Minibinder design against ester cyclase

Target, ester cyclase: MSEQNKATAKRLFDAWNARDLDVFDELMSADAIDHDPQNPFAEVHGPDGIKRLVQMYLAAFSDQRFLVNEQIAEGDFVTTRWTGTGTNDGEMMGMPATGKSAVVQGITINRFRDGKIVESWATWDTLGMMQQLGVVPSAHSATT

Starting binder: SKSKDEEARRAAEEFLRELEGDLEAIKALVKEAKENEDKDPALSDALLEQALQRIFRHNRQYEKFQPKDHGDEQELAERAFRAFMDEALRLFQ

Every structure and outcome here comes from computational prediction, and none was measured in an experiment.

Step 1. The binder swaps L52M and F92W, made together, scored below the starting design, which served as the reference. Leu52 in the binder's second helix became a more flexible methionine, and Phe92 in its third helix became a bulkier tryptophan. Neither the starting design nor the variant could be placed on the target with confidence, so there were no reliable contacts to explain the drop. Both swaps were discarded.

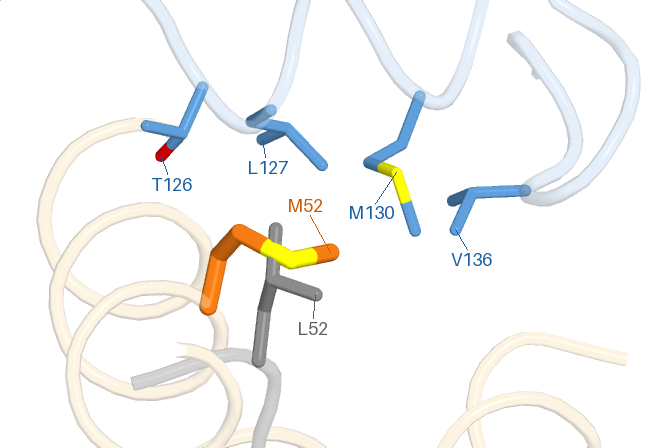
The L52M swap near target Thr126, Leu127, Met130 and Val136, with the old side chain in gray, the new one in orange and the target's residues in blue. In every panel, a dashed line is a polar contact in that particular model; the text goes by what most predictions agree on, which may be fewer bonds.

Step 2. L52K, on its own, also scored below the reference. It put a positive charge where the binder's second helix had carried a branched hydrocarbon. Lysine is costly to bury without a partner, but with the binding pose uncertain before and after, there was no telling whether that mattered here. Leu52 stayed.

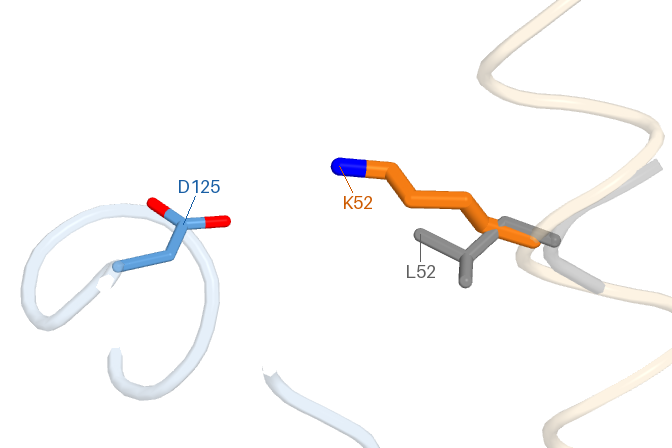
The L52K swap near target Asp125, with the old binder laid onto the new pose.

Step 3. With Q53N and Q93L, the design scored below the reference. The first swap shortened an amide side chain in the second helix by one carbon, and the second made the binder's C-terminal residue hydrophobic. The model again settled on no dependable arrangement of the two proteins, leaving the loss unexplained. Both glutamines were retained.

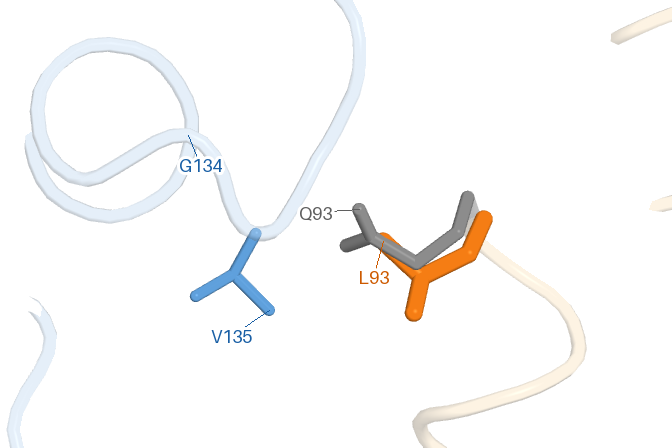
The Q93L swap near target Gly134 and Val135.

Step 4. The pair D45Y and F92S scored below the reference and was set aside. The binder's second helix traded a small acid for a large aromatic ring, while its third helix gave up a ring for a small hydroxyl-bearing side chain. The placement on the target remained unresolved, and neither swap could be singled out as the cause.

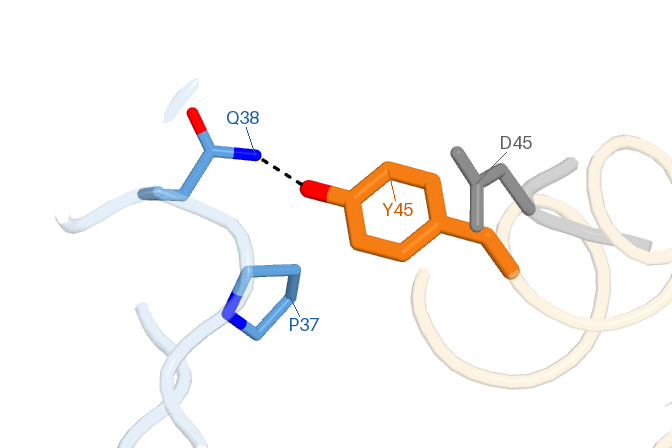
The D45Y swap near target Pro37 and Gln38, with the old binder laid onto the new pose.

Step 5. L52F scored below the reference. Phenylalanine kept binder position 52 hydrophobic but made it larger and more rigid, and it brought no trustworthy pose. Methionine (with a second swap), lysine and phenylalanine had now all fared worse than leucine here, although no contacts showed why. The starting design remained the reference.

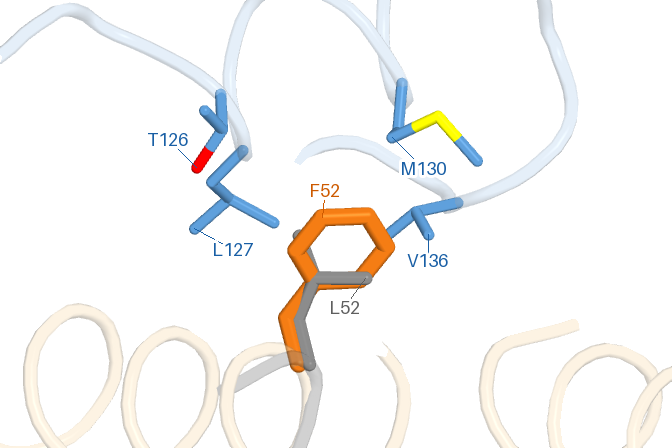
The L52F swap near target Thr126, Leu127, Met130 and Val136.

Step 6. Together, N59F and E63D scored above the reference, and the binder now took up a confident pose. Both positions lay in its second helix. Phe59, replacing a small polar asparagine, nestled against target Pro40, Phe41, Met56 and Met93. Asp63, one carbon shorter than the glutamate before it, lay against target Phe41 and formed a salt bridge with target Arg52. Proline, phenylalanine and methionine offer a greasy surface that suits an aromatic ring far better than an amide, so Phe59 plausibly supplied an anchor, with Asp63 adding a charge pair a helical turn away. The swaps were not tested separately, so the credit belonged to the pair. This design became the reference.

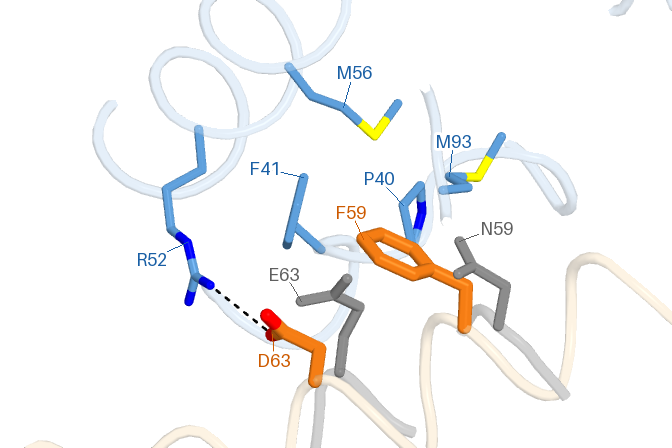
The N59F and E63D swaps with target Pro40, Phe41, Arg52, Met56 and Met93.

Step 7. Combining E37D and F92W gave a design that scored far below the new reference. Binder Glu37, at the end of the first helix, had only grazed target Ala139, while binder Phe92 had rested on target Val136. After the swaps, the pose was no longer reliable. Tryptophan may have been too bulky for the spot beside the valine, but the shorter acid at position 37 could equally have contributed. Neither swap was kept.

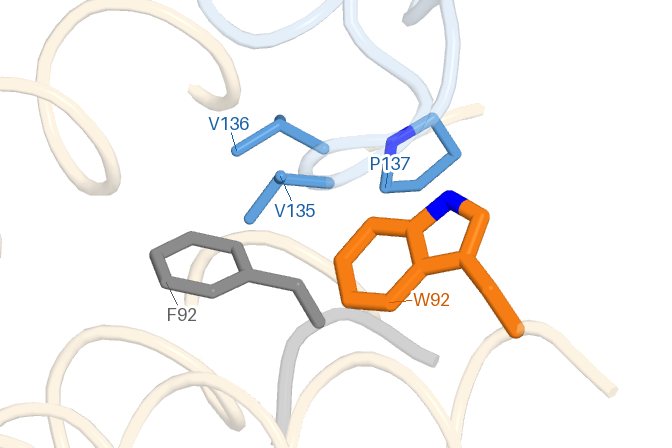
The F92W swap near target Val135, Val136 and Pro137, with the variant laid onto the earlier design's pose.

Step 8. The single swap E49A scored far below the reference. Glu49, in the binder's second helix, had made only glancing contact with target Leu127, yet with alanine there the model lost confidence in the whole placement. So faint a contact did not explain so large a fall. The glutamate may have mattered through the binder's own structure or charge balance, and it was retained.

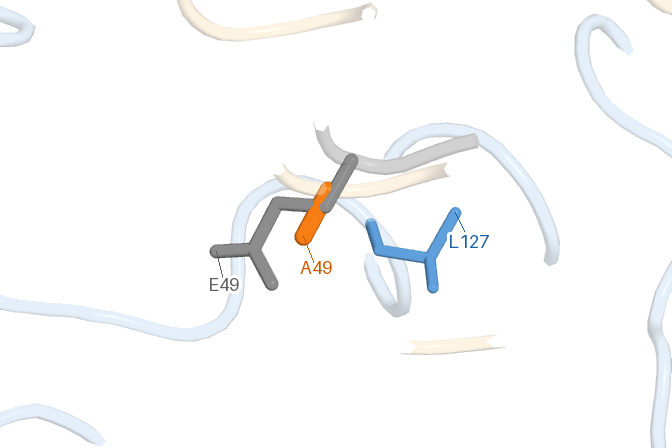
The E49A swap near target Leu127.

Step 9. R82D scored below the reference. Arg82, in the binder's third helix, had formed a salt bridge with target Glu91, and the aspartate variant had no well-defined pose. Reversing the charge removed that partner for the glutamate and would have set one acid near another, a likely reason for the drop. Arg82 stayed.

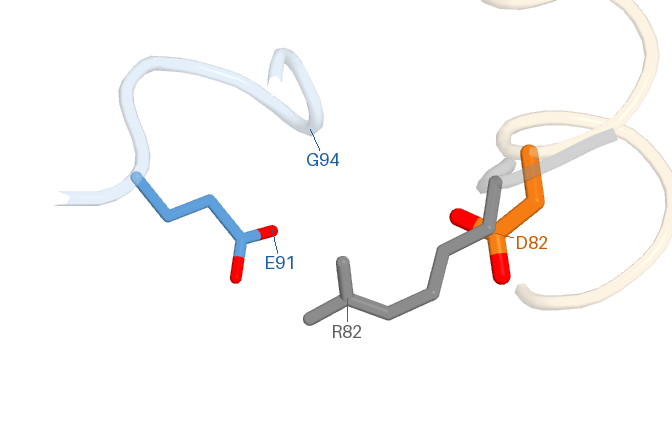
The R82D swap near target Glu91 and Gly94.

Step 10. The design carrying A8L scored above the reference. Position 8 lay in the binder's first helix, and neither the alanine nor the leucine made any consistent contact with the target. The contacts therefore offered no explanation. A larger hydrophobic side chain might have steadied the binder's own helices, though that was only conjecture. Leu8 joined Phe59 and Asp63 in the new reference.

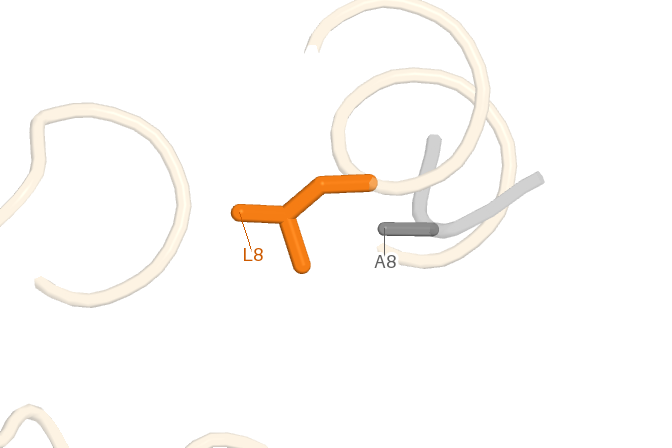
The A8L swap, with no target residue close enough to be drawn.

Step 11. When E37K and F81L were made together, the result scored far below the reference. Binder Glu37 had just brushed target Ala139, and Phe81 in the binder's third helix had lain against target Met93 and Gly94. The variant could not be docked with any certainty. Leucine may have covered that stretch of target loop less well than a flat ring, and lysine reversed the charge at position 37, but the two effects could not be separated. Both swaps were dropped.

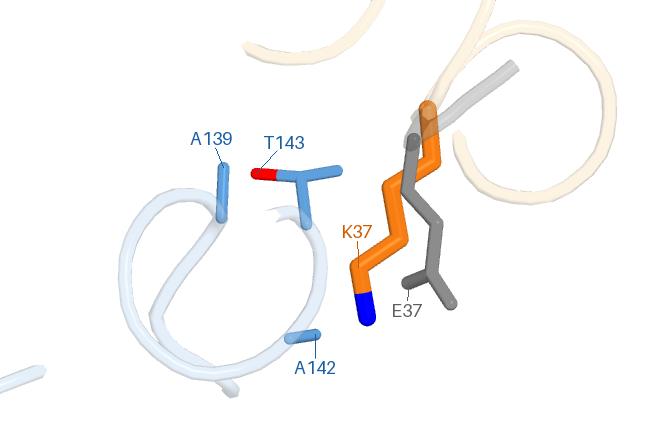
The E37K swap near target Ala139, Ala142 and Thr143.

Step 12. F59Y with D86E scored far below the reference, which stayed unchanged. Binder Phe59 had been seated among target Pro40, Phe41, Met56 and Met93, whereas Asp86 in the third helix had no lasting contact with the target. The swaps left the pose in doubt. Tyrosine adds a hydroxyl that needs room and a hydrogen-bonding partner, and this hydrophobic patch may have offered neither. That made F59Y the likelier cause, although it was not tested alone.

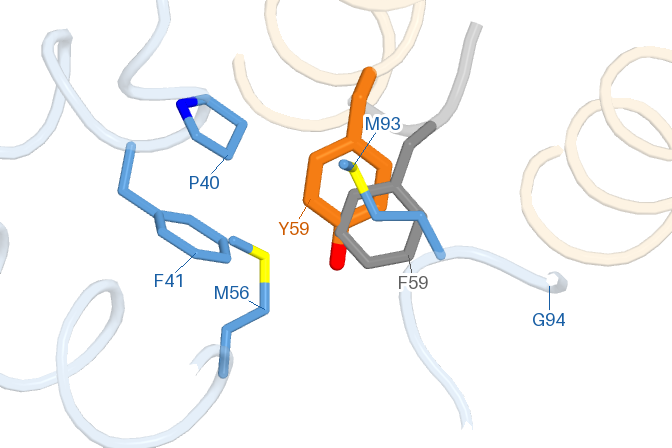
The F59Y swap near target Pro40, Phe41, Met56, Met93 and Gly94.

Step 13. The swaps D63S and F92Y scored far below the reference and were not carried forward. Binder Asp63 had been paired with target Arg52, and binder Phe92 had leaned on target Val136; the variant had no convincing pose. Serine could not supply the charge for a salt bridge, and tyrosine brought a polar tip to a hydrophobic contact, so either might have hurt. Tryptophan, serine and tyrosine at position 92 had each appeared in a lower-scoring design, but always alongside another swap.

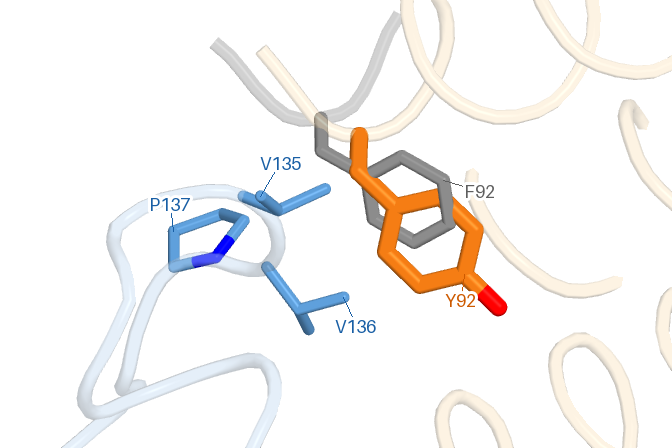
The F92Y swap near target Val135, Val136 and Pro137.

Step 14. E37L and F81Y together scored far above the reference. Where binder Glu37 had scarcely reached target Ala139, Leu37 packed against it. Binder Phe81 had touched target Met93 and Gly94; Tyr81 kept the Met93 contact, though not the one with Gly94, and added a hydrogen bond to the Met93 backbone. Further contacts appeared elsewhere: binder Pro41 met target Ala139, binder Asp45 hydrogen-bonded to target Gln131, and binder Phe92 reached target Pro137.

The chemistry suggested two benefits. Leucine was a better match for an alanine methyl group than the charged glutamate, aspartate or lysine seen at position 37. Tyrosine preserved the ring that leucine had lacked at position 81, and its hydroxyl could use the exposed backbone of a loop. Neither swap was isolated, so their shares of the gain were unknown. Both went into the new reference.

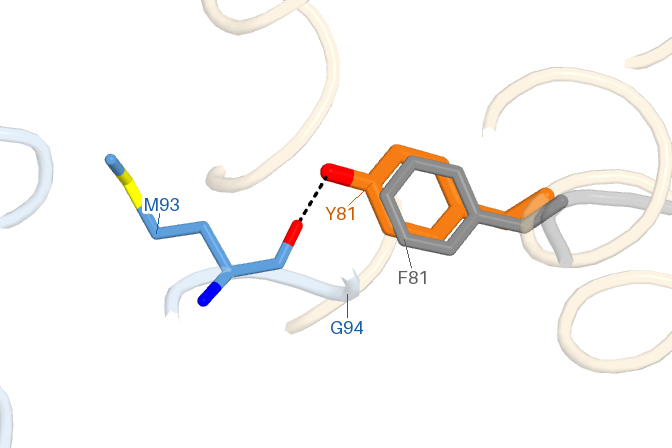
The F81Y swap with target Met93 and Gly94.

Step 15. D38A scored about level with the reference. The position lay in the loop between the binder's first two helices, and neither aspartate nor alanine engaged the target steadily. Removing this charge seemed to matter little, even right beside Leu37. The reference kept Asp38.

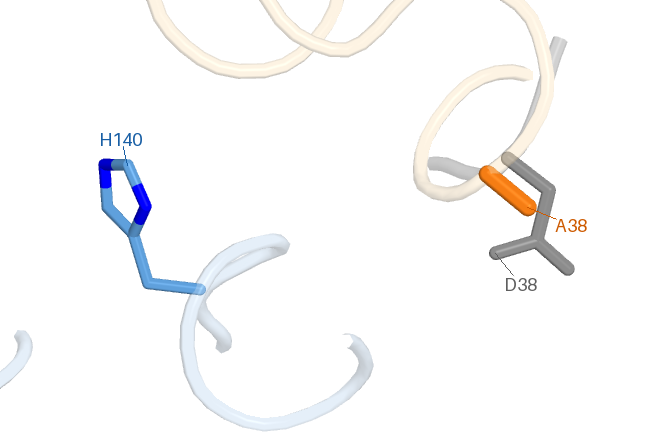
The D38A swap near target His140.

Step 16. Paired, D45N and M85T scored far below the reference. Binder Asp45 had lain against target Leu127 and hydrogen-bonded to target Gln131, while Met85 in the binder's third helix had covered target Gly94. With both replaced, the model could no longer place the binder reliably. Asparagine can still form hydrogen bonds, but it lacks the charge and turns one acceptor into a donor. Threonine is shorter than methionine and less favorable in a helix. Either change could have been responsible, and both were discarded.

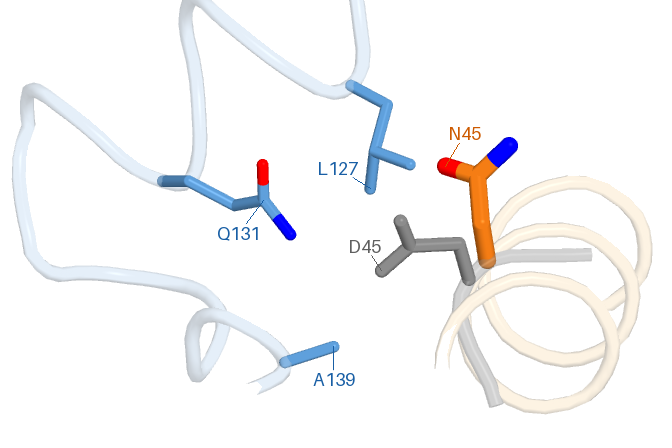
The D45N swap near target Leu127, Gln131 and Ala139, with the variant laid onto the earlier design's pose.

Step 17. The combination of K64E and M85R scored far below the reference. Lys64, in the binder's second helix, had formed a salt bridge with target Glu43, which the like-charged Glu64 hardly touched. Binder Arg85 exchanged the methionine's contact with target Gly94 for packing against target Met93 and a hydrogen bond to its backbone. The pose shifted as well, so that binder Phe56 lost target Met95 and Met130, and binder Phe59 lost target Phe41. The new hydrogen bond apparently could not make up for the missing charge pair and hydrophobic packing. Which swap moved the binder was unclear, and neither was adopted.

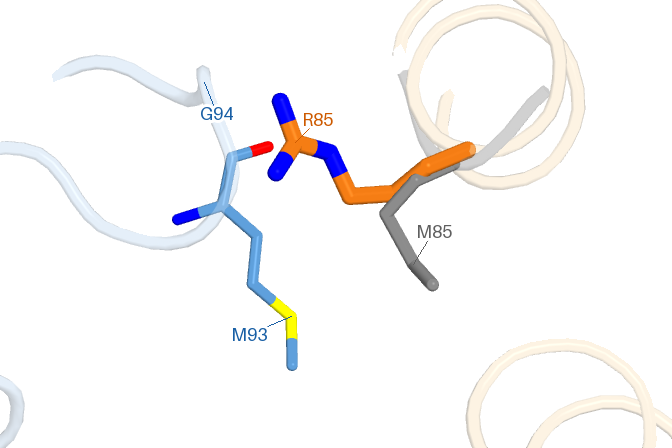
The M85R swap near target Met93 and Gly94, with the old binder laid onto the new pose.

Step 18. L48F scored about the same as the reference. In the binder's second helix, leucine and phenylalanine both sat against target Val136 and Pro137. The site seemed to have room for either hydrophobic side chain, but the larger one found no additional partner. Leu48 was left in place.

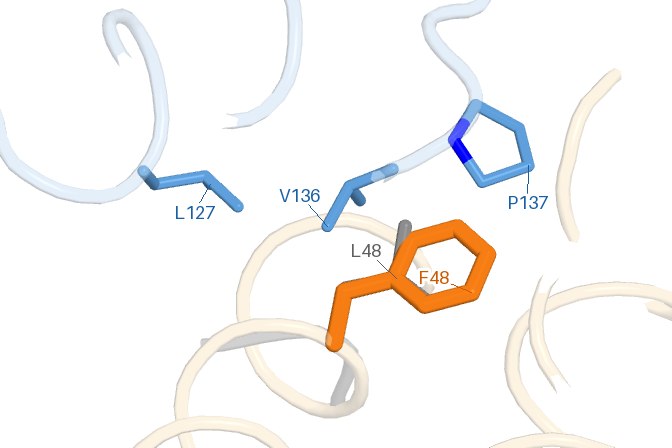
The L48F swap near target Leu127, Val136 and Pro137.

Step 19. With N36L, the design scored on a par with the reference. Neither asparagine nor leucine at this position in the binder's first helix held a persistent contact with the target. Unlike its neighbor at position 37, the added leucine found nothing on the target to rest against, which probably explained the lack of effect. The swap was not kept.

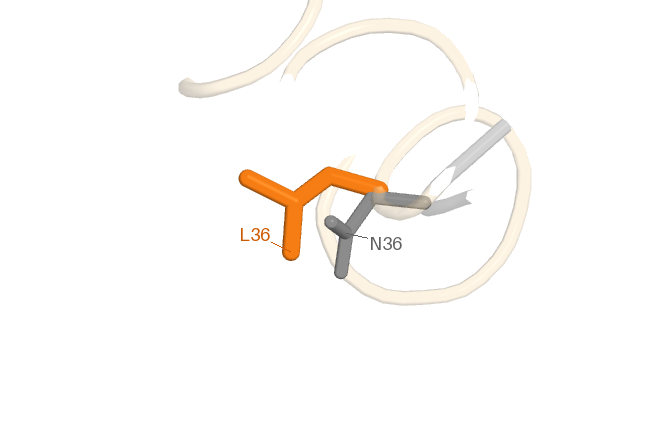
The N36L swap, with no target residue close enough to be drawn.

The best design overall was the reference set at step 14. It carried A8L, E37L, N59F, E63D and F81Y, scored far above the starting design, and had a confidently predicted interface.

Final binder: SKSKDEELRRAAEEFLRELEGDLEAIKALVKEAKENLDKDPALSDALLEQALQRIFRHFRQYDKFQPKDHGDEQELAERAYRAFMDEALRLFQ

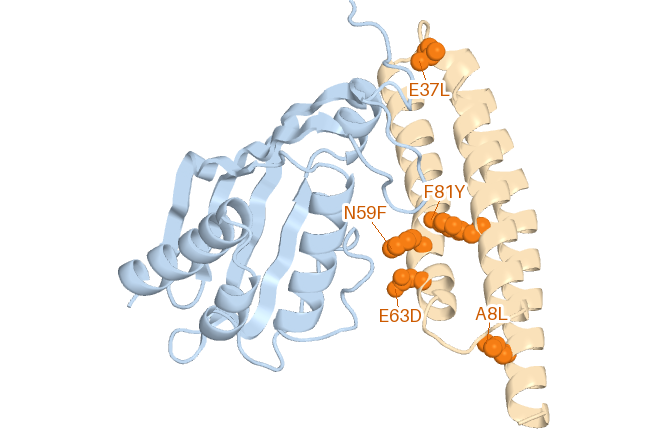
The whole final complex, with the target in pale blue, the binder in pale orange and the side chains that differ from the start as orange spheres.

For this target, the predictions favored a hydrophobic face built mainly from the binder's second and third helices. Binder Phe59 sat on target Pro40, Phe41 and Met93, and binder Phe56 on target Met93, Met95 and Met130. Binder Leu52 met target Leu127, Met130 and Val136, while binder Met85 and Leu89 covered target Gly94 and Met95, respectively. Along the target's C-terminal stretch, binder Leu48 and Phe92 shared Val136 and Pro137, Phe92 also reached Val135, and binder Leu37 and Pro41 rested on Ala139. These positions appeared to call for nonpolar side chains, with leucine and phenylalanine about equally acceptable at 48.

Polar groups were favored where they had a specific partner. Binder Tyr81 offered a ring and a hydrogen bond to target Met93, and binder Asp45 hydrogen-bonded to target Gln131. Positive charges suited the target's acids, with binder Arg82 pairing with Glu91, and binder Arg60 and Lys64 with Glu43. Arg60 also hydrogen-bonded to the backbone of target Pro40, though it lay close to the like charge of target Arg52. Binder Asp63 had bridged to that arginine in earlier references, but was not among the final contacts. Binder Leu8 and Glu49 were worth keeping for reasons the contacts did not reveal.

The predictions argued most directly against an acid at binder position 82, alanine at 49 and, in the starting design, lysine or phenylalanine at 52. On the weaker evidence of paired swaps, they also disfavored tyrosine at 59, serine at 63, an acid at 64, a charge at 37, loss of the ring at 81, and the replacements tried for Asp45, Met85 and Phe92. A hydroxyl seemed useful where the target's backbone could receive it, and was best avoided on the purely hydrophobic contacts.